# Refining a nanobody against a Myxococcia cupin domain-containing protein

The target is a cupin domain-containing protein from Myxococcia.

Target sequence: MADGGSDKPGESRGALGPIATKVLYEDERVRIWDQLIEPGETTGPHHHALPYALVTVEGAPLDVIPVEGFPMMHGSETLSVDLPDRTASVLEAGSYEDARNTGDRPYRAILVEFKQAAQADA

Starting nanobody, numbered sequentially along the chain: QVQLVETGGGLVQAGGSLRLSCATSGFIYDIDEIGWYRQAPGKERELVASILNGHIIMYADSVKGRFTISRDNAKNTISLEMNSLKPDDTAVYYCNIKRYDRGGEQNWGQGTQVTVSS

Here is the predicted structure of the unmutated complex.
């Protein structure tokens, strides 16, 4: 049921948004994103529902910020993360987080979500 | 199977320094994330600092600027330099490794106590 939206701003209700900026490619095994975070800007709160690779093209220092009411992967504190140019990592699914570019240049990355879950026994 | 042994904990006065070391029993060059966590009494284990894929460094805001994580790949050791210690840093500190294989396998050390007196 839609709320009575007489004074509802588009983003003030704690809604989760996309994990990155724009989908570049998608098939049954992967979804590949472009991510741009300008200095001082954030991704907005989001949830990593899938394991993913993070490929940093142009790095920046980021704060990775907990989303109120939801767990973050590494605990409950804001994390300061230094992301160098042209690096890559793989991360587990599950985290709810926001991310802010605390540097003075744009942060650019490619994210690759893996849709195929490893077949678990039992 | 990698075994982890932490050393370097102890009692120190506020403002002091300690250096923790973690010896691993195997090669660590194929490990996706290496880090230090801490657990204070009655609290959950939380990240202090980590190195992801050998080059992405993360710090909890509460320790940024005071703690420095490093690794020596050739010697299979991970270190945490802790400066400007505060009573709130009192905890058991654990070394941790994670691998990108099936299930996101983790290994933990037994921990080393750090106690910071005021």

All structures and outcomes here come from computation, not from experiment.

## Round 1: Leu52→Ser, Asn53→Trp, Met58→Gln, Tyr100→Phe

Following these substitutions, the complex is predicted to be far less stable. In the starting binder, Leu52 lies against target Ser89 and Leu91, Asn53 against Ser89, Met58 against Val81, and Tyr100 against Val90. The variant cannot be placed reliably, so we can only suspect that polar residues at 52 and 58 suit their hydrophobic partners poorly.

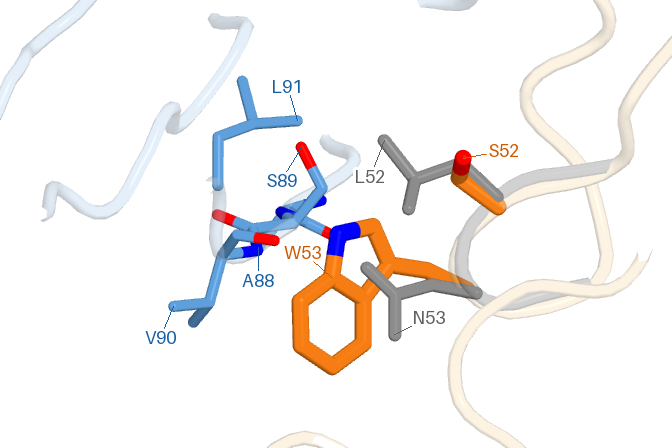
Asn53→Trp and Leu52→Ser near target Ala88 to Leu91, with old side chains gray, new ones orange and target residues blue. These views use one predicted model apiece and draw its polar contacts as dashes; the description keeps to bonds found in a majority of the models.

## Round 2: Leu52→Ile, Ile56→Met, Ile57→Pro, Tyr100→Met

The sequence containing these substitutions is predicted to bind far more loosely. Originally, binder Ile56 rests on target Leu83, and Ile57 forms a backbone hydrogen bond with target Asp82. Proline lacks an amide hydrogen and could disrupt this pairing, but there is no dependable pose to check.

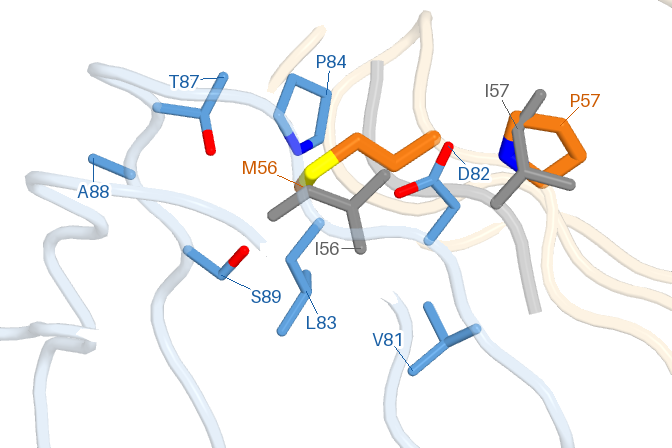
Ile56→Met and Ile57→Pro near target Val81, Asp82, Leu83 and Ser89.

## Round 3: Leu52→Asn, Asn53→Ser, His55→Tyr, Tyr59→Phe

In silico, this set should lower affinity sharply. Beforehand, binder His55 touches target Thr87, and the Tyr59 backbone pairs with target Ser80. The new contacts are uncertain. As in round 1, a polar residue at 52 is one suspect among several.

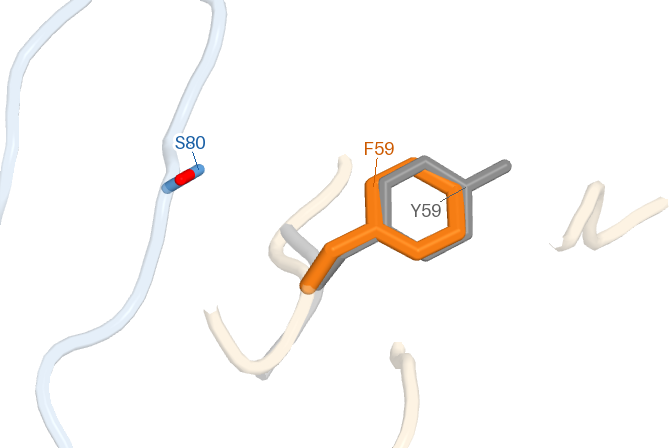
Tyr59→Phe beside target Ser80.

## Round 4: Tyr29→Ser

With Tyr29→Ser, predicted affinity stays about where it was. Neither side chain at this CDR1 position makes lasting contact with the target. The starting design remains the running best.

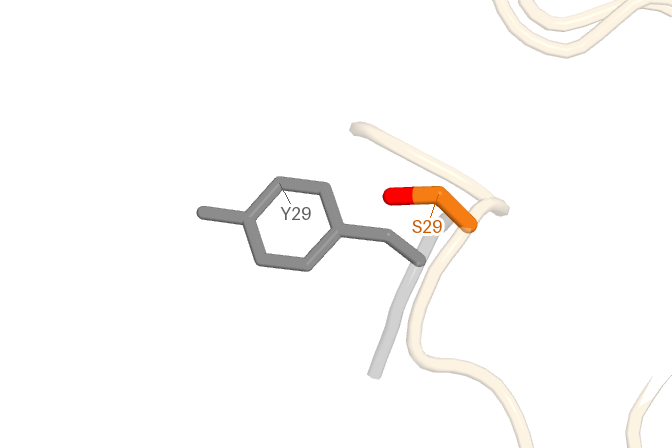
Tyr29→Ser, with no target residue close enough to draw.

## Round 5: Asn53→Gly

Asn53→Gly is expected to weaken the complex and is dropped. Packing against target Ser89 gives way to a backbone hydrogen bond with it. Binder Ile56 picks up Ser89 as Leu52 loses it, while framework Glu46 and Asp61 lose hydrogen bonds to target Ser76 and Thr78. Those distant losses may outweigh the local gains.

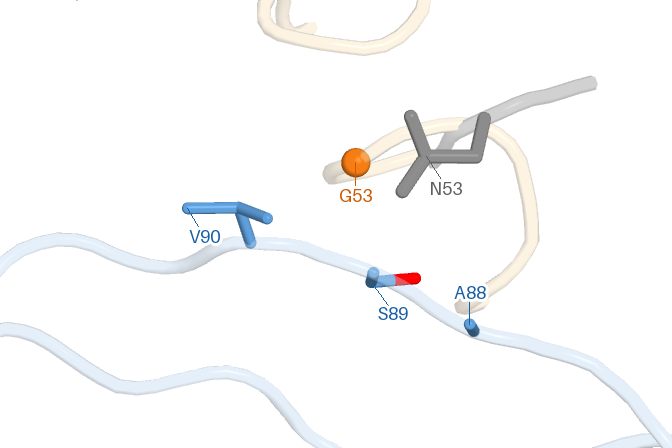
Asn53→Gly near target Ala88, Ser89 and Val90.

## Round 6: Leu52→Ile, Gly54→Asp, Tyr100→Phe, Asp101→Gly

Think of this set as an upgrade to predicted binding; it becomes the running best. Where Tyr100 met only target Val90, Phe100 also reaches Leu91 and Glu92. Gly101 grazes target Glu92, and removing the aspartate may ease repulsion there. Ile52 keeps target Leu91, while Asp54 has no stable partner.

Elsewhere, binder Asn53 and His55 gain hydrogen bonds to target Ser89, and Met58 reaches target Leu79. No single substitution can take the credit.

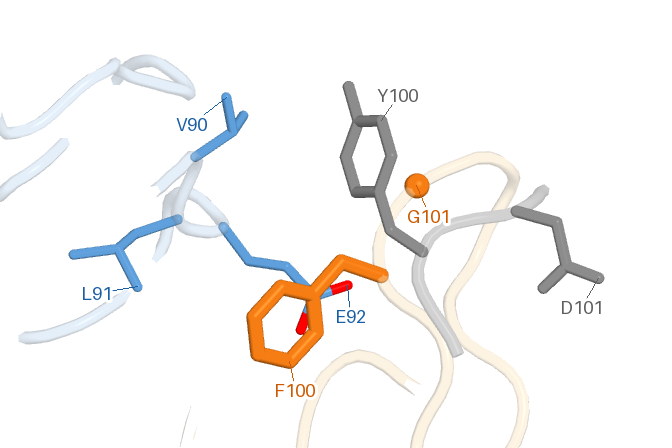
Tyr100→Phe and Asp101→Gly near target Val90, Leu91 and Glu92.

## Round 7: Asp54→Leu, Ile57→Thr, Lys98→Gly, Arg99→Lys

Following these substitutions, the modelled complex is far less stable, so none is kept. In the running best, Ile57 pairs with the backbone of target Asp82, while Lys98 and Arg99 brush target His74 and Glu92. Without a trustworthy pose for the variant, the cause stays open.

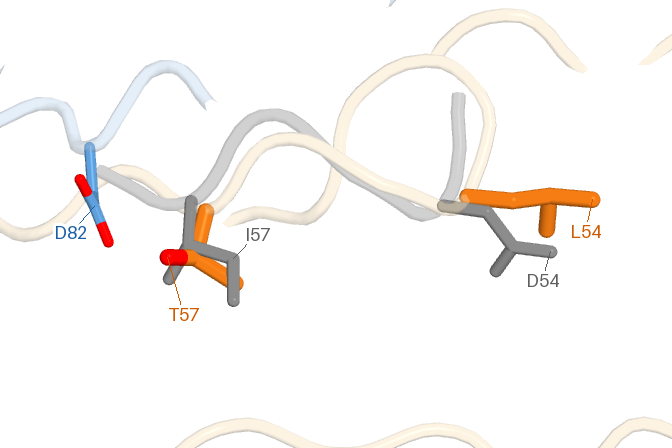
Ile57→Thr and Asp54→Leu, shown with target Asp82.

## Round 8: Tyr29→Ser, Asn53→Gly

The sequence containing this pair is predicted to bind more tightly and becomes the running best. Position 29 still has no lasting target contact. Binder residues 53 and 55 give up their hydrogen bonds to target Ser89, while Ile56 settles against target Ser89 and Leu91, perhaps a favorable trade.

On the starting design, these same substitutions were individually neutral and harmful, respectively. Either their pairing or the round 6 background evidently changes their effect, so an earlier verdict need not hold in a new context.

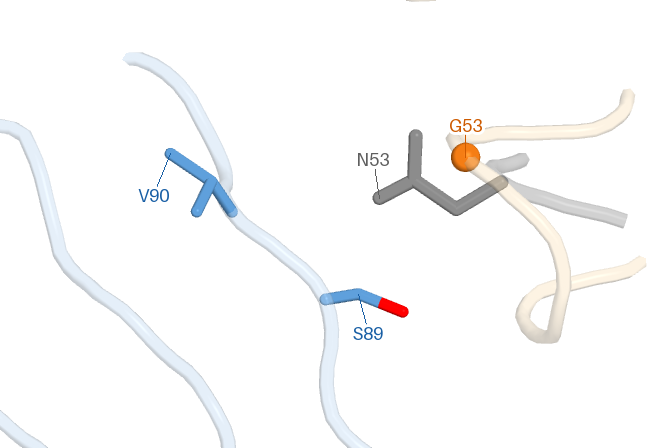
Asn53→Gly near target Ser89 and Val90.

## Round 9: Ile57→Glu, Arg102→Lys

In silico, this pair should lower affinity, and it is dropped. Like isoleucine, Glu57 only skims target Ser80, Val81 and Asp82, while Lys102 gains a faint contact with target Ala122. Placing a negative charge near Asp82 may hurt, but the contacts do not settle it.

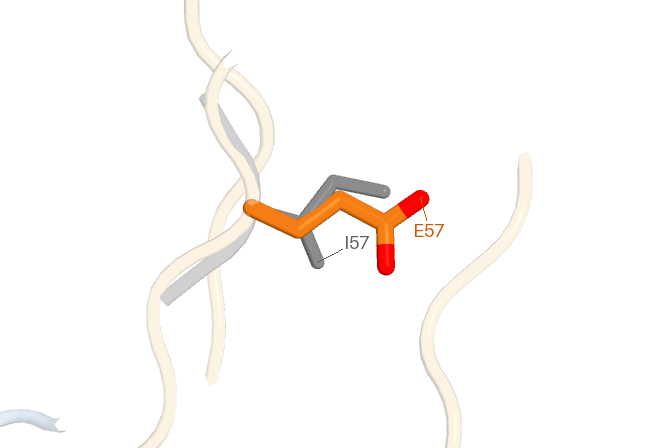
Ile57→Glu, with no target residue drawn.

## Round 10: Phe100→Trp

With Phe100→Trp, computed affinity decreases, so phenylalanine stays. Tryptophan retains target Leu91 and Glu92 but loses Val90. The larger ring probably fits this patch less well: extra bulk does not guarantee extra contact.

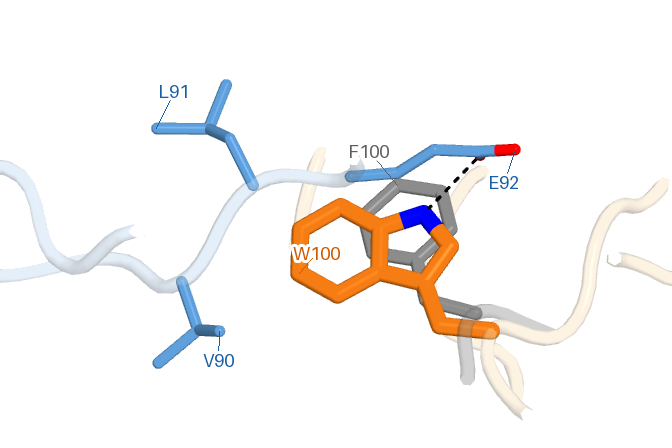
Phe100→Trp beside target Val90, Leu91 and Glu92.

## Round 11: Ile57→Val

Ile57→Val is expected to leave the complex about as strong as before and is not adopted. Both residues lightly touch target Ser80 to Asp82, although binder Met58 loses target His74. Isoleucine's extra carbon seems dispensable here.

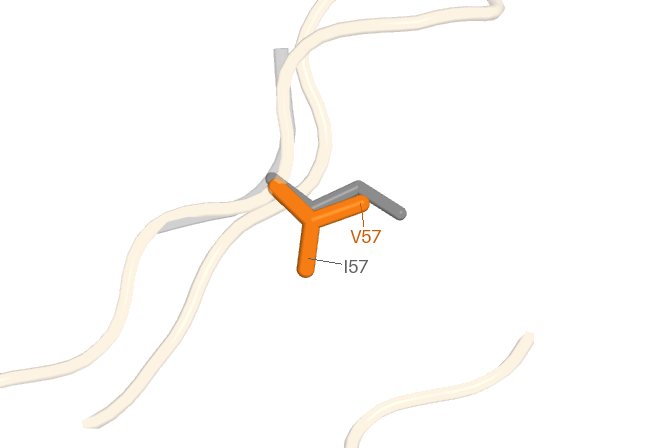
Ile57→Val, with no target residue drawn.

## Round 12: Ile56→Leu

Think of Ile56→Leu as neutral for predicted binding; the running best is unchanged. Leucine keeps target Leu83, Ser89 and Leu91 and adds Val81, while binder Met58 loses target Leu79. This largely hydrophobic patch appears to accept either isomer.

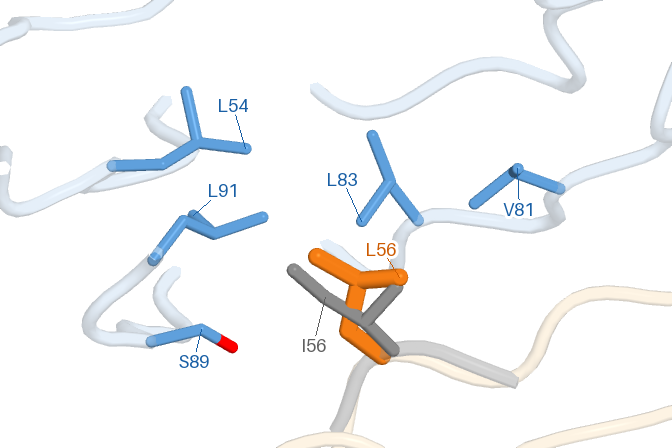
Ile56→Leu among target Leu54, Val81, Leu83, Ser89 and Leu91.

## Round 13: Ile56→Val

Following Ile56→Val, the complex is predicted to be less stable, so isoleucine stays. Valine holds target Leu83 but loses Ser89 and Leu91, and a regained backbone hydrogen bond between binder Ile57 and target Asp82 does not compensate. The trimming tolerated at 57 is costly at 56, probably because this side chain must span the patch.

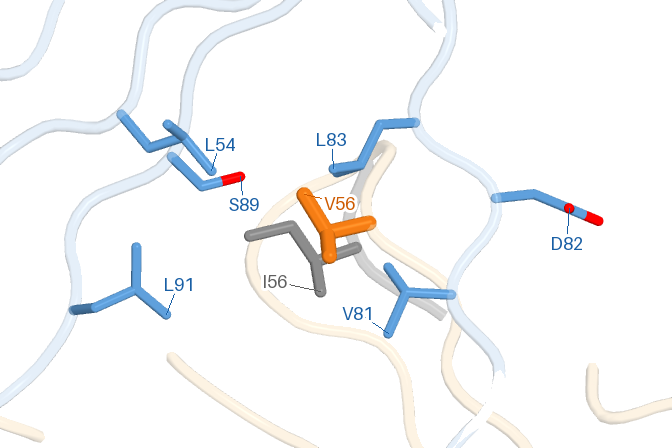
Ile56→Val near target Asp82, Leu83, Ser89 and Leu91.

## Round 14: Ile57→Thr

The sequence containing Ile57→Thr is predicted to bind more loosely and is set aside. Glancing contact becomes a backbone hydrogen bond with target Asp82, and binder His55 regains bonds to target Ala88 and Ser89. However, binder Ile56 and Met58 lose target Leu91 and Leu79. Since similarly shaped valine is tolerated, threonine's polarity may be responsible, with the added hydrogen bonds worth less than the lost packing.

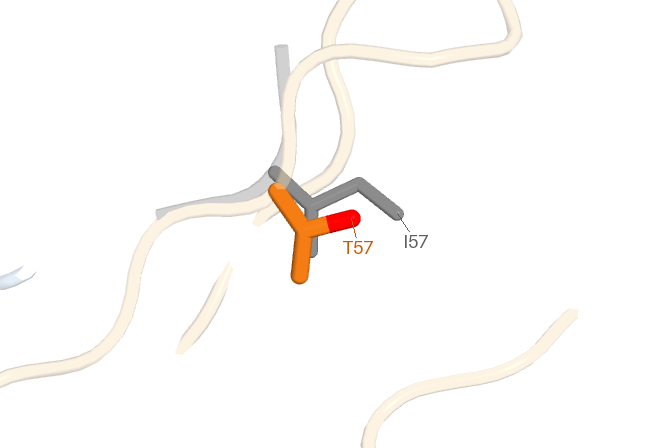
Ile57→Thr, with no target residue drawn.

## Round 15: Glu33→Asn

In silico, Glu33→Asn should lower affinity, and it is not kept. Glutamate lies against target His74 and hydrogen-bonds to it, whereas the shorter asparagine apparently cannot reach. Binder Lys98 gains a salt bridge to target Glu92, but Met58 loses target His74, and Ile56 loses target Ser89 and Leu91.

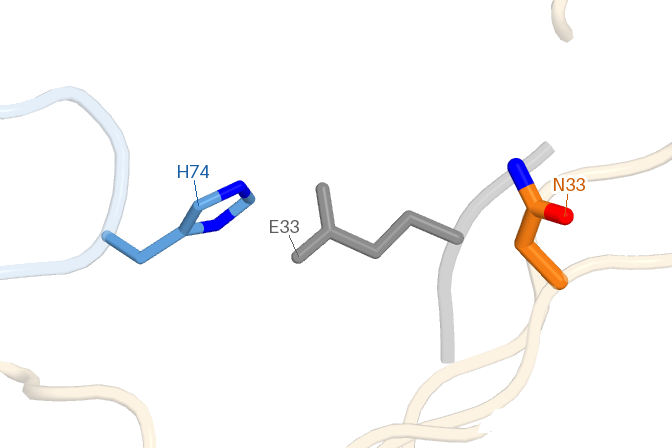
Glu33→Asn, shown with target His74.

## Round 16: Ile56→Phe, Tyr59→Phe, Phe100→Leu, Arg102→Lys

With these substitutions, affinity is expected to decrease, and the running best stands. Phe56 adds target Leu54 and Val81 to isoleucine's contacts, Phe59 and Leu100 keep their predecessors' partners, and position 102 stays unengaged. Binder Met58 loses target Leu79, but it also does so in the neutral round 12, so the contacts do not explain the decline.

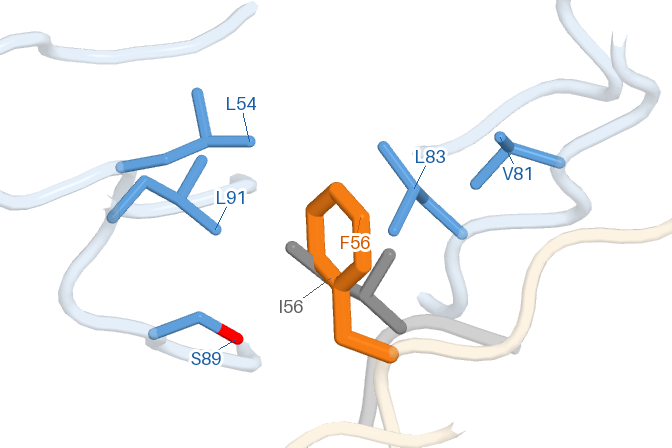
Ile56→Phe among target Leu54, Val81, Leu83, Ser89 and Leu91.

## Round 17: Glu33→Tyr

Glu33→Tyr is expected to strengthen the complex and is kept. Tyrosine gives up the hydrogen bond to target His74 but still lies against it, plausibly offering the histidine ring a broad aromatic surface. Binder Met58 loses His74, while Arg38 and Lys98 gain salt bridges to target Glu77 and Glu92. The Lys98 bridge also appears with Asn33, so it is unlikely to explain the gain alone.

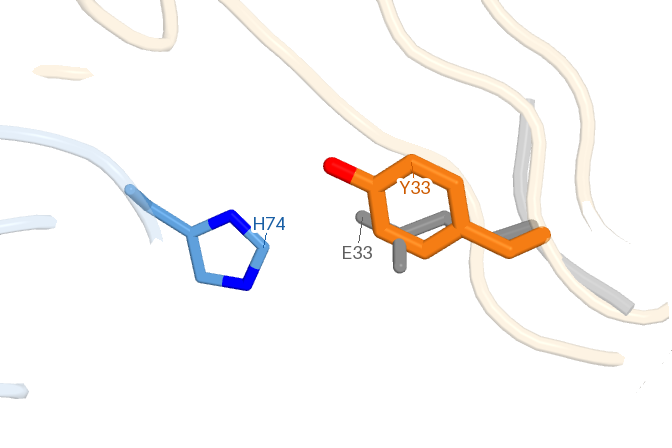
Glu33→Tyr, shown with target His74.

## The resulting design

The round 17 design is the overall best, with far better predicted binding than the start. It carries Tyr29→Ser, Glu33→Tyr, Leu52→Ile, Asn53→Gly, Gly54→Asp, Tyr100→Phe and Asp101→Gly.

Final sequence: QVQLVETGGGLVQAGGSLRLSCATSGFISDIDYIGWYRQAPGKERELVASIIGDHIIMYADSVKGRFTISRDNAKNTISLEMNSLKPDDTAVYYCNIKRFGRGGEQNWGQGTQVTVSS

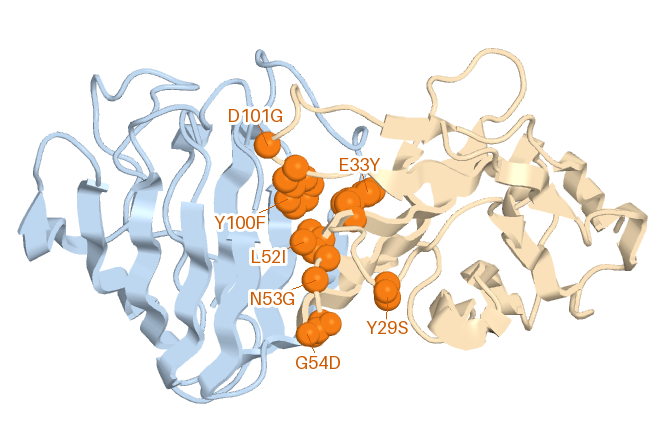
The whole final complex, with the target pale blue, the binder pale orange and the substituted side chains as orange spheres.

## What this target wants from a binder

The predictions favor hydrophobic coverage of target Leu79, Val81, Leu83, Val90 and Leu91, supplied by binder Ile52, Ile56, Met58 and Phe100. They prefer isoleucine or leucine at 56, isoleucine or valine at 57, and tyrosine at 33 against target His74.

The modelled interface also relies on backbone hydrogen bonds from binder Leu47, Tyr59 and Asp61 to target His74, Ser80 and Thr78. Binder Arg38 and Lys98 supply positive charges for target Glu77 and Glu92.

The predictions disfavor valine at 56, threonine at 57, tryptophan at 100 and asparagine at 33. Polar residues at 52 and proline or glutamate at 57 also look risky, though they appear only in combinations. Above all, be wary of gaining a hydrogen bond at the cost of hydrophobic packing.